# Reshaping a nanobody against a DUF1993 protein

A phenylalanine sits on a loop of our target, a DUF1993 domain-containing protein from Alphaproteobacteria. Around it lies a site of helices, strands and loops that mixes oily and charged side chains.

Target sequence: MTFTNMLGTLDHLVSKAIDARMTDDVLVEKLTDDMFPLELQFRVALNQVLLALNQVGGKSVPLEETPYRSLAEIRQRISVVRAHVDHAEPIEWADAEATVDLKLPNGVRFLMSSEEDIRDWIMPNFYFHVTMAYALLRNAGLAIGKMDFIPHMDRHKVPPAK

Starting nanobody: QVKLEESGGGLVQAGGSLRLSCAASGSTISDYLVGWFRQAPGKEREFVADIYPSDDATYYADSVKGRFTIYRDNYKNTVYLQMNSLKPEDTAVYYCNAIDVLFDIGYWGQGTQVTVSS

Predicted structure:
Amino acid sequence: MTFTNMLGTLDHLVSKAIDARMTDDVLVEKLTDDMFPLELQFRVALNQVLLALNQVGGKSVPLEETPYRSLAEIRQRISVVRAHVDHAEPIEWADAEATVDLKLPNGVRFLMSSEEDIRDWIMPNFYFHVTMAYALLRNAGLAIGKMDFIPHMDRHKVPPAK
Amino acid sequence: QVKLEESGGGLVQAGGSLRLSCAASGSTISDYLVGWFRQAPGKEREFVADIYPSDDATYYADSVKGRFTIYRDNYKNTVYLQMNSLKPEDTAVYYCNAIDVLFDIGYWGQGTQVTVSS
Repeated sequence: MTFTNMLGTLDHLVSKAIDARMTDDVLVEKLTDDMFPLELQFRVALNQVLLALNQVGGKSVPLEETPYRSLAEIRQRISVVRAHVDHAEPIEWADAEATVDLKLPNGVRFLMSSEEDIRDWIMPNFYFHVTMAYALLRNAGLAIGKMDFIPHMDRHKVPPAK
Repeated sequence: QVKLEESGGGLVQAGGSLRLSCAASGSTISDYLVGWFRQAPGKEREFVADIYPSDDATYYADSVKGRFTIYRDNYKNTVYLQMNSLKPEDTAVYYCNAIDVLFDIGYWGQGTQVTVSS
């Protein structure tokens, strides 16, 4: 499952912000007035993982509904979600063709297979909000680049030749 | 279908008060990040205030801090903007915006005119 990579990216970005001693004031930053602040960009991204656990992972875990007030809190909540993912990993996941019924608050409804839900909704929505969080952090002065968006690629790195 | 209906606008003298209402139908307003924005003639739309779902955290533009209060009544499915100590520069069309915090799907009301005369 790719959820470990998704959580690793969230944890890496927030950890870089903490290590750079960014203040929690960054959490109210928005790209535009009618877009989500940084806090909510993190929280909605994290909720895509929880949504996937509930839709295809056989869990019934609550979504993150309370605004985060500190960078340290965000890192703590990521750890909580990681615990849910770890408990799901030995559990048999839903059949790739099992139906997912996604109903939006506006009445729009999607019927998808479990594979389509992950591929077409969960992953694109996760990375949309992580990209927004990345952009807001970098705009606020955090020294991050593309590899901070895909930190899991480090495990595929070929060591230098002798 | 989610709909937002603003009301409570009108003509008021400087120093007066108005309360704007944003009533939601077709969904539960407490699931949304709800904001008020305003647009004066010839100007860009600007943020006024917003209120978060769950813990009701609120944020205000500097120009309205201390004069305006945003709050939610979940029983009436409505978000209010109490506007006190109104100034002529508060004259604008006021818009309600609601964004679903899980799926980032947003809605705008059609606006209500506020006119503050000296």

All structures were modelled, and every gain, loss or tie below is a computational estimate rather than a measurement. Numbering is sequential along each chain, not by an antibody scheme.

In the starting model, the nanobody's CDR3 reached from the target's Phe36 to its Trp121, while CDR2 lay near the target's Lys30 and Pro67. A script chose substitutions in pairs, and each design was compared with the baseline, the best design up to that point.

## I99M/F103L

Our model suggested that I99M/F103L greatly hindered recognition of the target. In CDR3, Ile99 had rested on the target's Phe36, and Phe103 had nestled among the target's Leu51, Leu102, Leu104, Pro105 and Trp121. The variant could not be placed reliably. Leucine may be too small for that hydrophobic patch, though the methionine could share the blame.

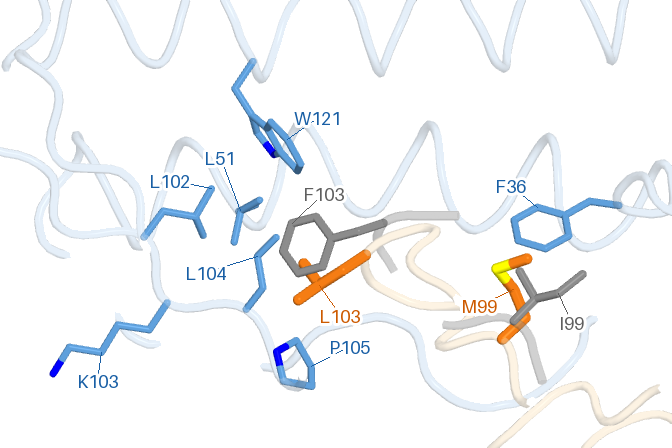
F103L and I99M near the target's Phe36, Leu104 and Trp121, with old side chains gray, new ones orange and target residues blue. These views use one predicted model apiece and draw its polar contacts as dashes; only those that persist from model to model count as bonds in the text.

## Y59H/I99V

Y59H/I99V was classed as affinity-neutral in the prediction, so the baseline stayed. Tyr59 in CDR2 had leaned on the target's Val28, whereas histidine only grazed Val28 and Lys30. Valine, branched like isoleucine, kept the nanobody's contact with the target's Phe36, which may explain why it was tolerated.

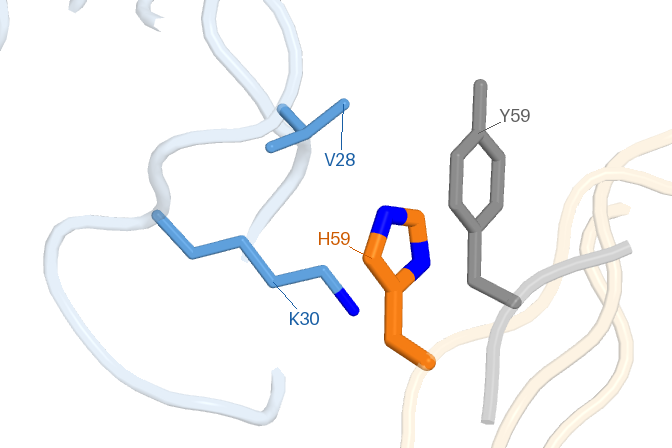
Y59H beside the target's Val28 and Lys30.

## D31K/D55G

Incorporating D31K/D55G was predicted to boost affinity, and this became the baseline. Position 31 in CDR1 made no lasting contact either way. In CDR2, glycine gave up Asp55's contact with the target's Pro67 and its salt bridge to Arg69. Meanwhile, the nanobody's Tyr52 and Tyr59 both reached the target's Pro37, and Tyr59 also met Lys30. Glycine's flexibility may have let the loop settle, although neither substitution was tested alone.

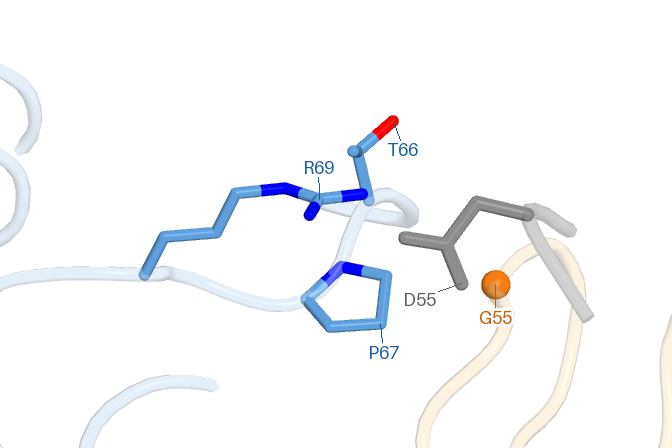
D55G near the target's Thr66, Pro67 and Arg69.

## L33G/G55R

For L33G/G55R, predicted binding fell below the baseline. Arg55 reached the target's Asp24 and Val28, formed a salt bridge with Asp25 and hydrogen-bonded to the backbone of Arg69. But glycine in CDR1 removed Leu33's contact with the target's Phe36, and the nanobody's Tyr52 left Pro67. The new polar contacts apparently did not cover those losses.

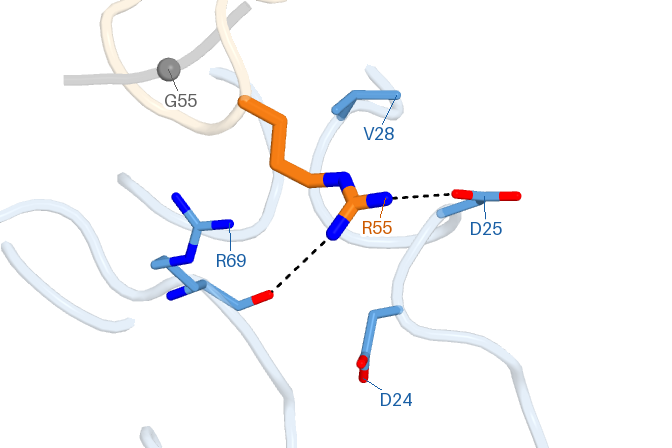
G55R with the target's Asp24, Asp25, Val28 and Arg69, the old binder overlaid on the new pose.

## Y52H/Y107G

The model indicated that Y52H/Y107G hindered recognition, and it found no dependable binding mode. Tyr52 had lain against the target's Pro37, Leu40 and Pro67. Tyr107 in CDR3 had covered the target's Asn106 and hydrogen-bonded to the backbone there and at Pro105. Shrinking one ring and deleting the other probably cost surface at both ends of the interface.

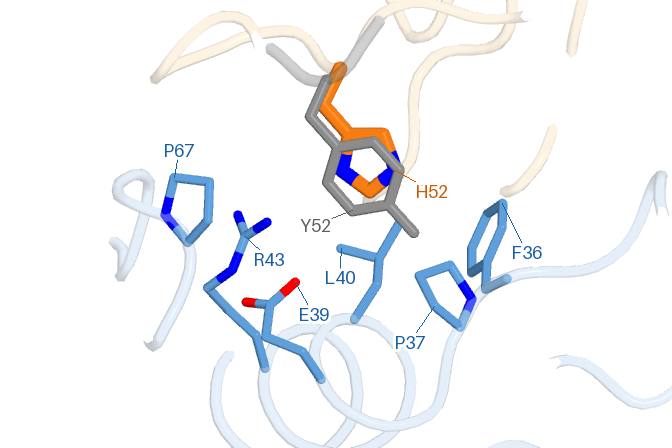
Y52H among the target's Pro37, Leu40 and Pro67.

## G55D/V101P

G55D/V101P came out as affinity-reducing in the calculation. The restored Asp55 touched the target's Pro67, and proline in CDR3 kept Val101's contacts with the target's Phe36 and Leu40. However, the nanobody's Tyr59 lost Lys30 and Pro37, the target contacts it had gained when glycine arrived. Proline may also have constrained CDR3 unhelpfully.

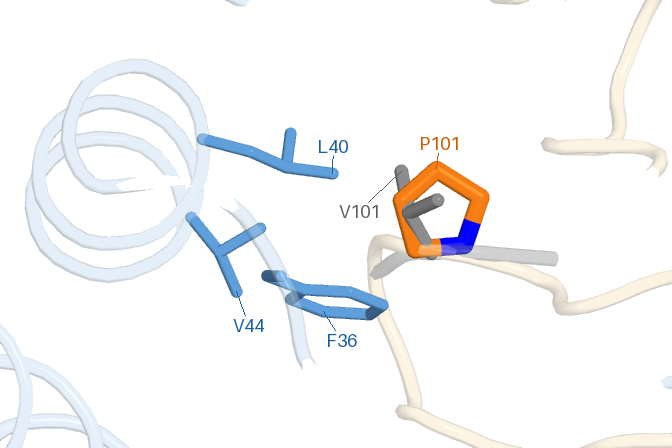
V101P against the target's Phe36, Leu40 and Val44.

## D56E/I105Y

Introducing D56E/I105Y was expected to reduce affinity sharply, and the complex became too uncertain to interpret. Asp56 in CDR2 had held no stable contact, while Ile105 in CDR3 had fitted against the target's Leu104 and Asn106. Tyrosine may be too bulky there, but the longer acid at 56 cannot be cleared.

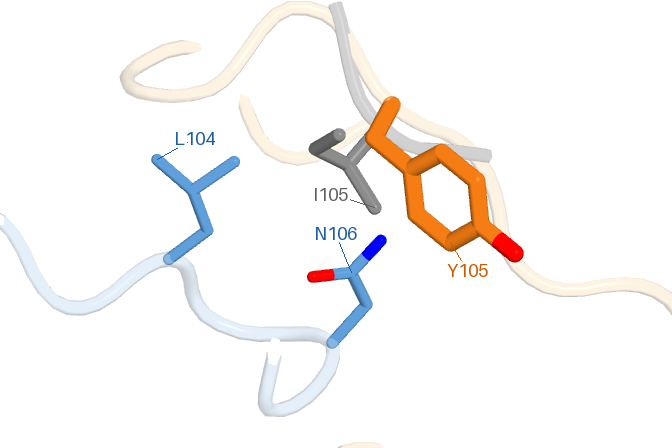
I105Y near the target's Leu104 and Asn106, the variant overlaid on the earlier pose.

## Y59I/I99L

With Y59I/I99L, modelled binding dropped far below the baseline, again without a credible pose. Tyr59 had by now spanned the target's Val28, Lys30 and Pro37, a stretch that isoleucine may be too short to cover. Leucine also moved the side-chain branch at 99, possibly spoiling the fit to the target's Phe36.

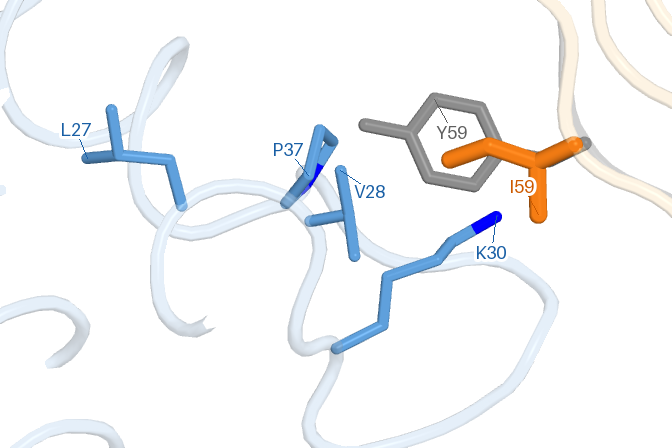
Y59I near the target's Val28, Lys30 and Pro37.

## Y32F/A57I

Our model suggested that Y32F/A57I greatly enhanced recognition, making it the new baseline. Neither aromatic residue at CDR1 position 32 held a lasting contact. In CDR2, isoleucine reached the target's Pro67 where alanine had not, plausibly burying more of the nonpolar ring. The nanobody's Leu102 also regained a backbone hydrogen bond to the target's Gln48. Ile57 offered the more direct explanation, but was not isolated.

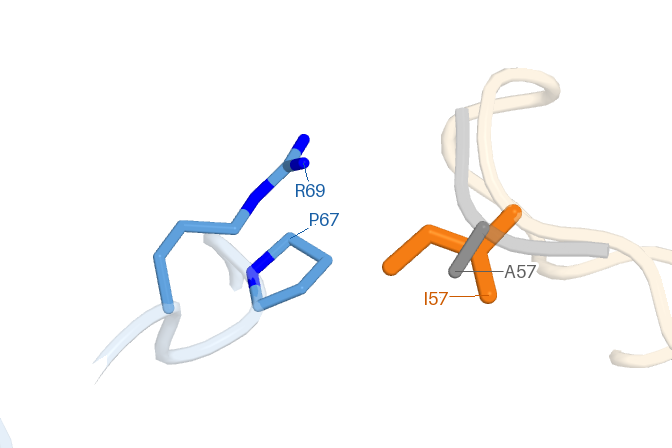
A57I beside the target's Pro67 and Arg69.

## Y52R/D56W

Y52R/D56W was predicted to be strongly affinity-reducing and yielded no trustworthy placement. In the baseline, Tyr52 had touched the target's Pro37 and Pro67 and hydrogen-bonded to Glu39, while Asp56 formed a salt bridge with the target's Arg69. Arginine probably matched the prolines less well than a ring, and tryptophan replaced a small charge with bulk.

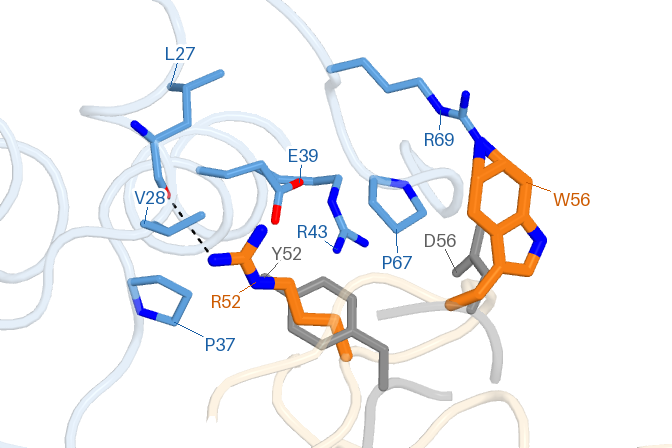
Y52R and D56W near the target's Pro37, Glu39, Pro67 and Arg69.

## Y52F/L102T

Incorporating Y52F/L102T cut predicted affinity steeply, and the pose shifted. Lacking a hydroxyl to bond with the target's Glu39, Phe52 lay against its Lys30, Met35, Phe36 and Pro37. The nanobody's Asp50 lost its salt bridge to Lys30. In CDR3, threonine traded Leu102's packing against the target's Asn47 for a hydrogen bond. The hydroxyl may have helped position CDR2, though either substitution could have caused the loss.

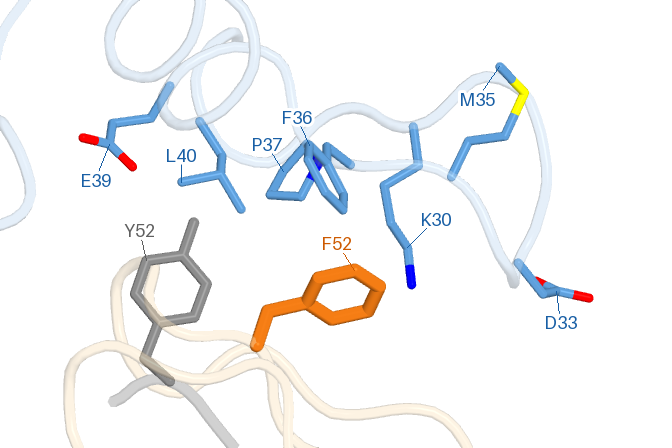
Y52F with the target's Lys30, Met35, Phe36, Pro37 and Glu39.

## Y59N/L102N

Computed binding for Y59N/L102N was far below the baseline. Asn59 merely brushed the target's Lys30, abandoning the tyrosine's contacts with Val28 and Pro37. The nanobody's Asn102 hydrogen-bonded to the target's Asn47 and kept the backbone bond to Gln48. Polar groups already bond well to water, so the new bond probably offered little in exchange for lost packing.

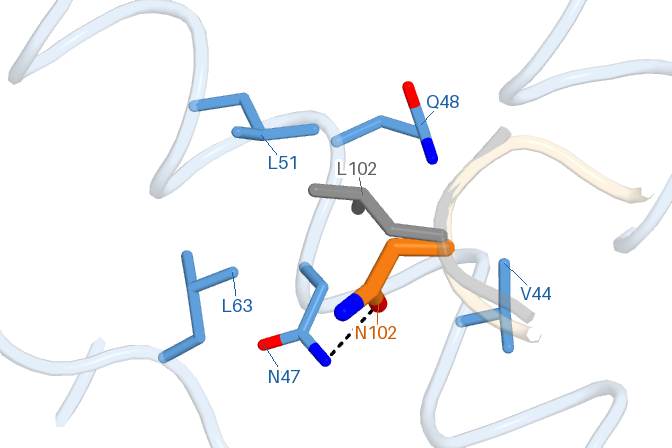
L102N near the target's Asn47 and Gln48.

## K31T/G55D

The model suggested that K31T/G55D severely hindered recognition. Thr31, like lysine, held no stable contact, and Asp55 only skimmed the target's Thr66 and Pro67. Elsewhere in CDR2, Tyr52 lost the target's Pro37, Asp56 lost Arg69 and Tyr59 lost Lys30. As with G55D/V101P, aspartate's return coincided with weaker tyrosine contacts, hinting that this loop preferred glycine.

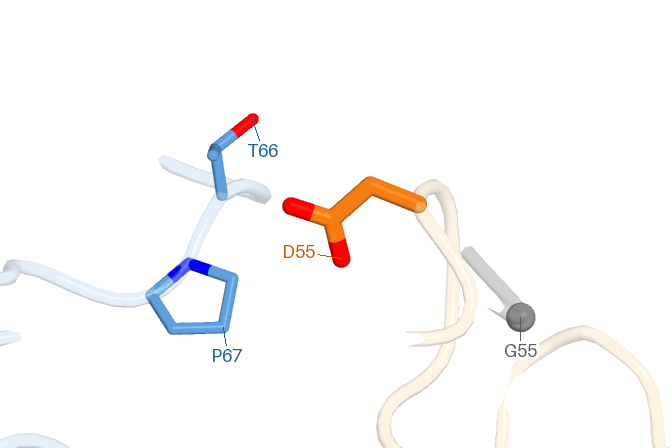
G55D by the target's Thr66 and Pro67, the old binder overlaid on the new pose.

## D56N/Y59W

The prediction classed D56N/Y59W as strongly affinity-reducing. Neutral Asn56 lost the salt bridge to the target's Arg69. Trp59 kept the target's Lys30 but not Val28 or Pro37, and the nanobody's Ile57 came off Pro67. A larger ring thus reached fewer partners, suggesting that shape mattered more than size here.

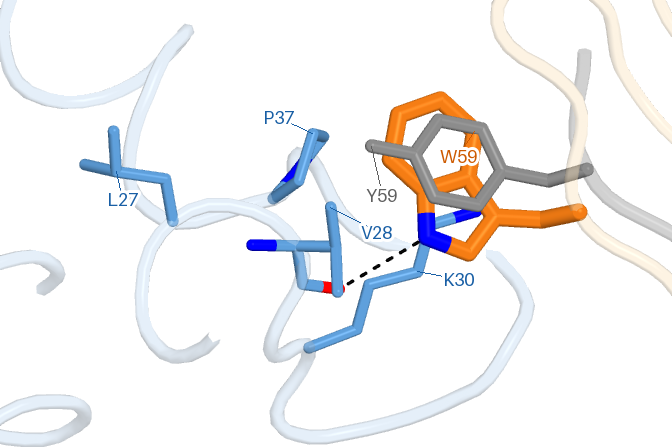
Y59W near the target's Val28, Lys30 and Pro37.

## D56Q/D104E

Adding D56Q/D104E was expected to lower affinity substantially. In CDR3, Asp104 had only grazed the target's Phe36, while the longer glutamate rested against it and hydrogen-bonded to His129. Gln56, however, made no lasting contact in place of the salt bridge to the target's Arg69. That loss may have contributed, but the contacts did not readily explain so large a drop.

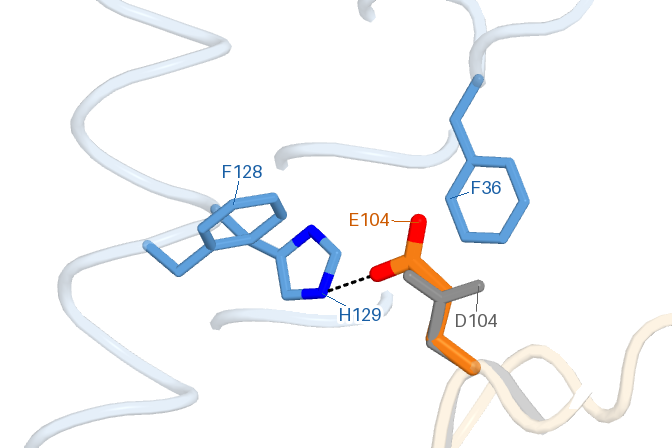
D104E with the target's Phe36, Phe128 and His129.

## S54V/Y107W

For S54V/Y107W, predicted binding rose above the baseline, and both substitutions were carried forward. Valine in CDR2 settled against the target's Pro67, which serine had hardly reached. Trp107 stayed on the target's Pro105 and Asn106 without tyrosine's hydrogen bonds. The nanobody's Leu33 and Val101 picked up the target's Phe36 and Val44, respectively. Better nonpolar contact seemingly outweighed lost polar bonds, including Asp56's bridge to the target's Arg69.

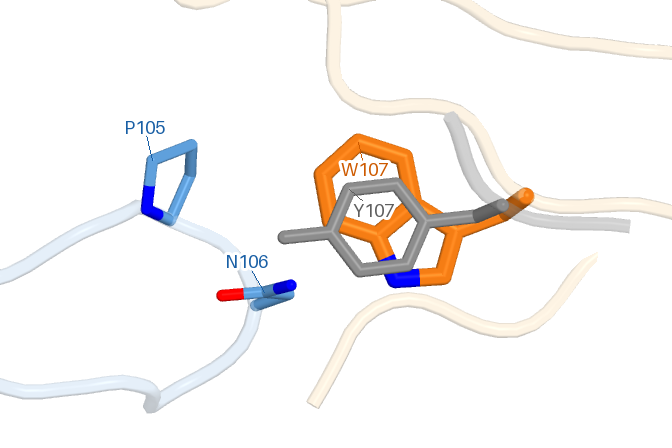
Y107W against the target's Pro105 and Asn106.

## D50G/F103M

Our model suggested that D50G/F103M badly hindered recognition, leaving the pose unresolved. Glycine in CDR2 removed the acid that had paired with the target's Lys30. Flexible methionine replaced the ring held by the target's Leu102, Leu104, Pro105 and Trp121. Either could have mattered, though the result echoed the earlier design carrying F103L.

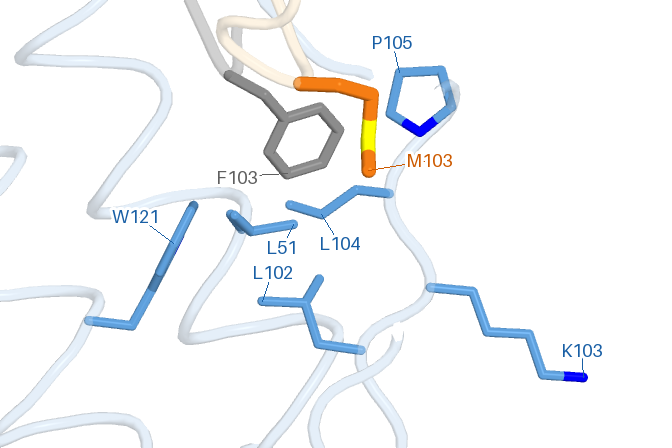
F103M near the target's Leu102, Leu104, Pro105 and Trp121, the variant overlaid on the earlier pose.

## L33P/L102N

L33P/L102N was computed to be strongly affinity-reducing. Pro33 gave up leucine's contact with the target's Phe36 and scarcely reached Leu40. The nanobody's Asn102 again hydrogen-bonded to the target's Asn47, but Tyr52 and Ile57 both left the target's Pro67. Proline may have altered CDR1 and displaced its neighbours, while the added hydrogen bond again failed to compensate.

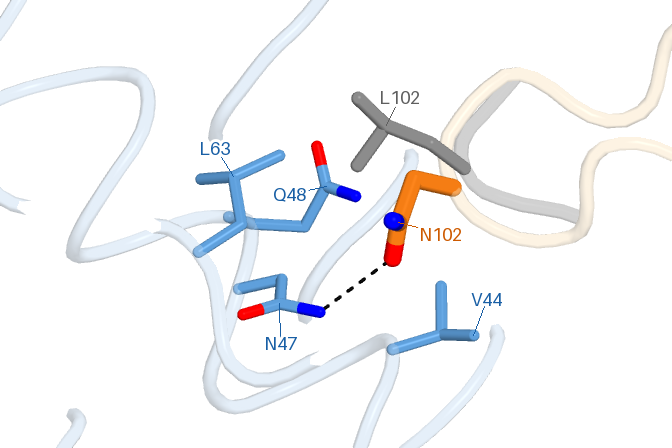
L102N beside the target's Val44, Asn47 and Gln48.

## The final design and what the target wants

The best design combined D31K/Y32F/S54V/D55G/A57I/Y107W. It had a confidently modelled interface and was predicted to bind far better than the starting nanobody.

Final sequence: QVKLEESGGGLVQAGGSLRLSCAASGSTISKFLVGWFRQAPGKEREFVADIYPVGDITYYADSVKGRFTIYRDNYKNTVYLQMNSLKPEDTAVYYCNAIDVLFDIGWWGQGTQVTVSS

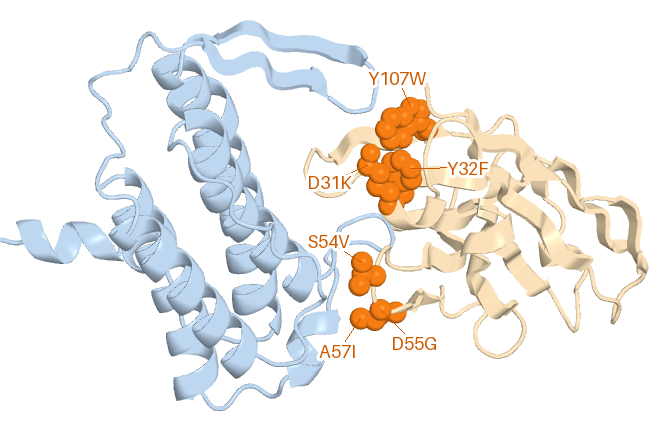
The whole final complex, with the target pale blue, the binder pale orange and side chains that differ from the start as orange spheres.

Because substitutions came in pairs, preferences at single positions remain inferences. In CDR3, the predictions favored phenylalanine at 103 against the target's Trp121 patch, isoleucine at 105 and a large aromatic at 107 over the target's Pro105 and Asn106. They favored leucine at nanobody position 102, and Leu33, Val101 and isoleucine or valine at 99 around the target's Phe36.

In CDR2, they favored branched hydrophobic residues at 54 and 57 against the target's Pro67, glycine at 55, and tyrosines at 52 and 59 around the target's Pro37, although histidine at 59 was tolerated early on. Asp50 supplied the charge opposite the target's Lys30. Asp56 also looked worth keeping, since every design replacing it fared much worse, even though its salt bridge was dispensable.

The predictions argued against removing the ring at nanobody position 103, putting glycine or proline at 33, or making 102 polar. More broadly, they disfavored gaining a hydrogen bond or salt bridge at the expense of well-fitted nonpolar contact.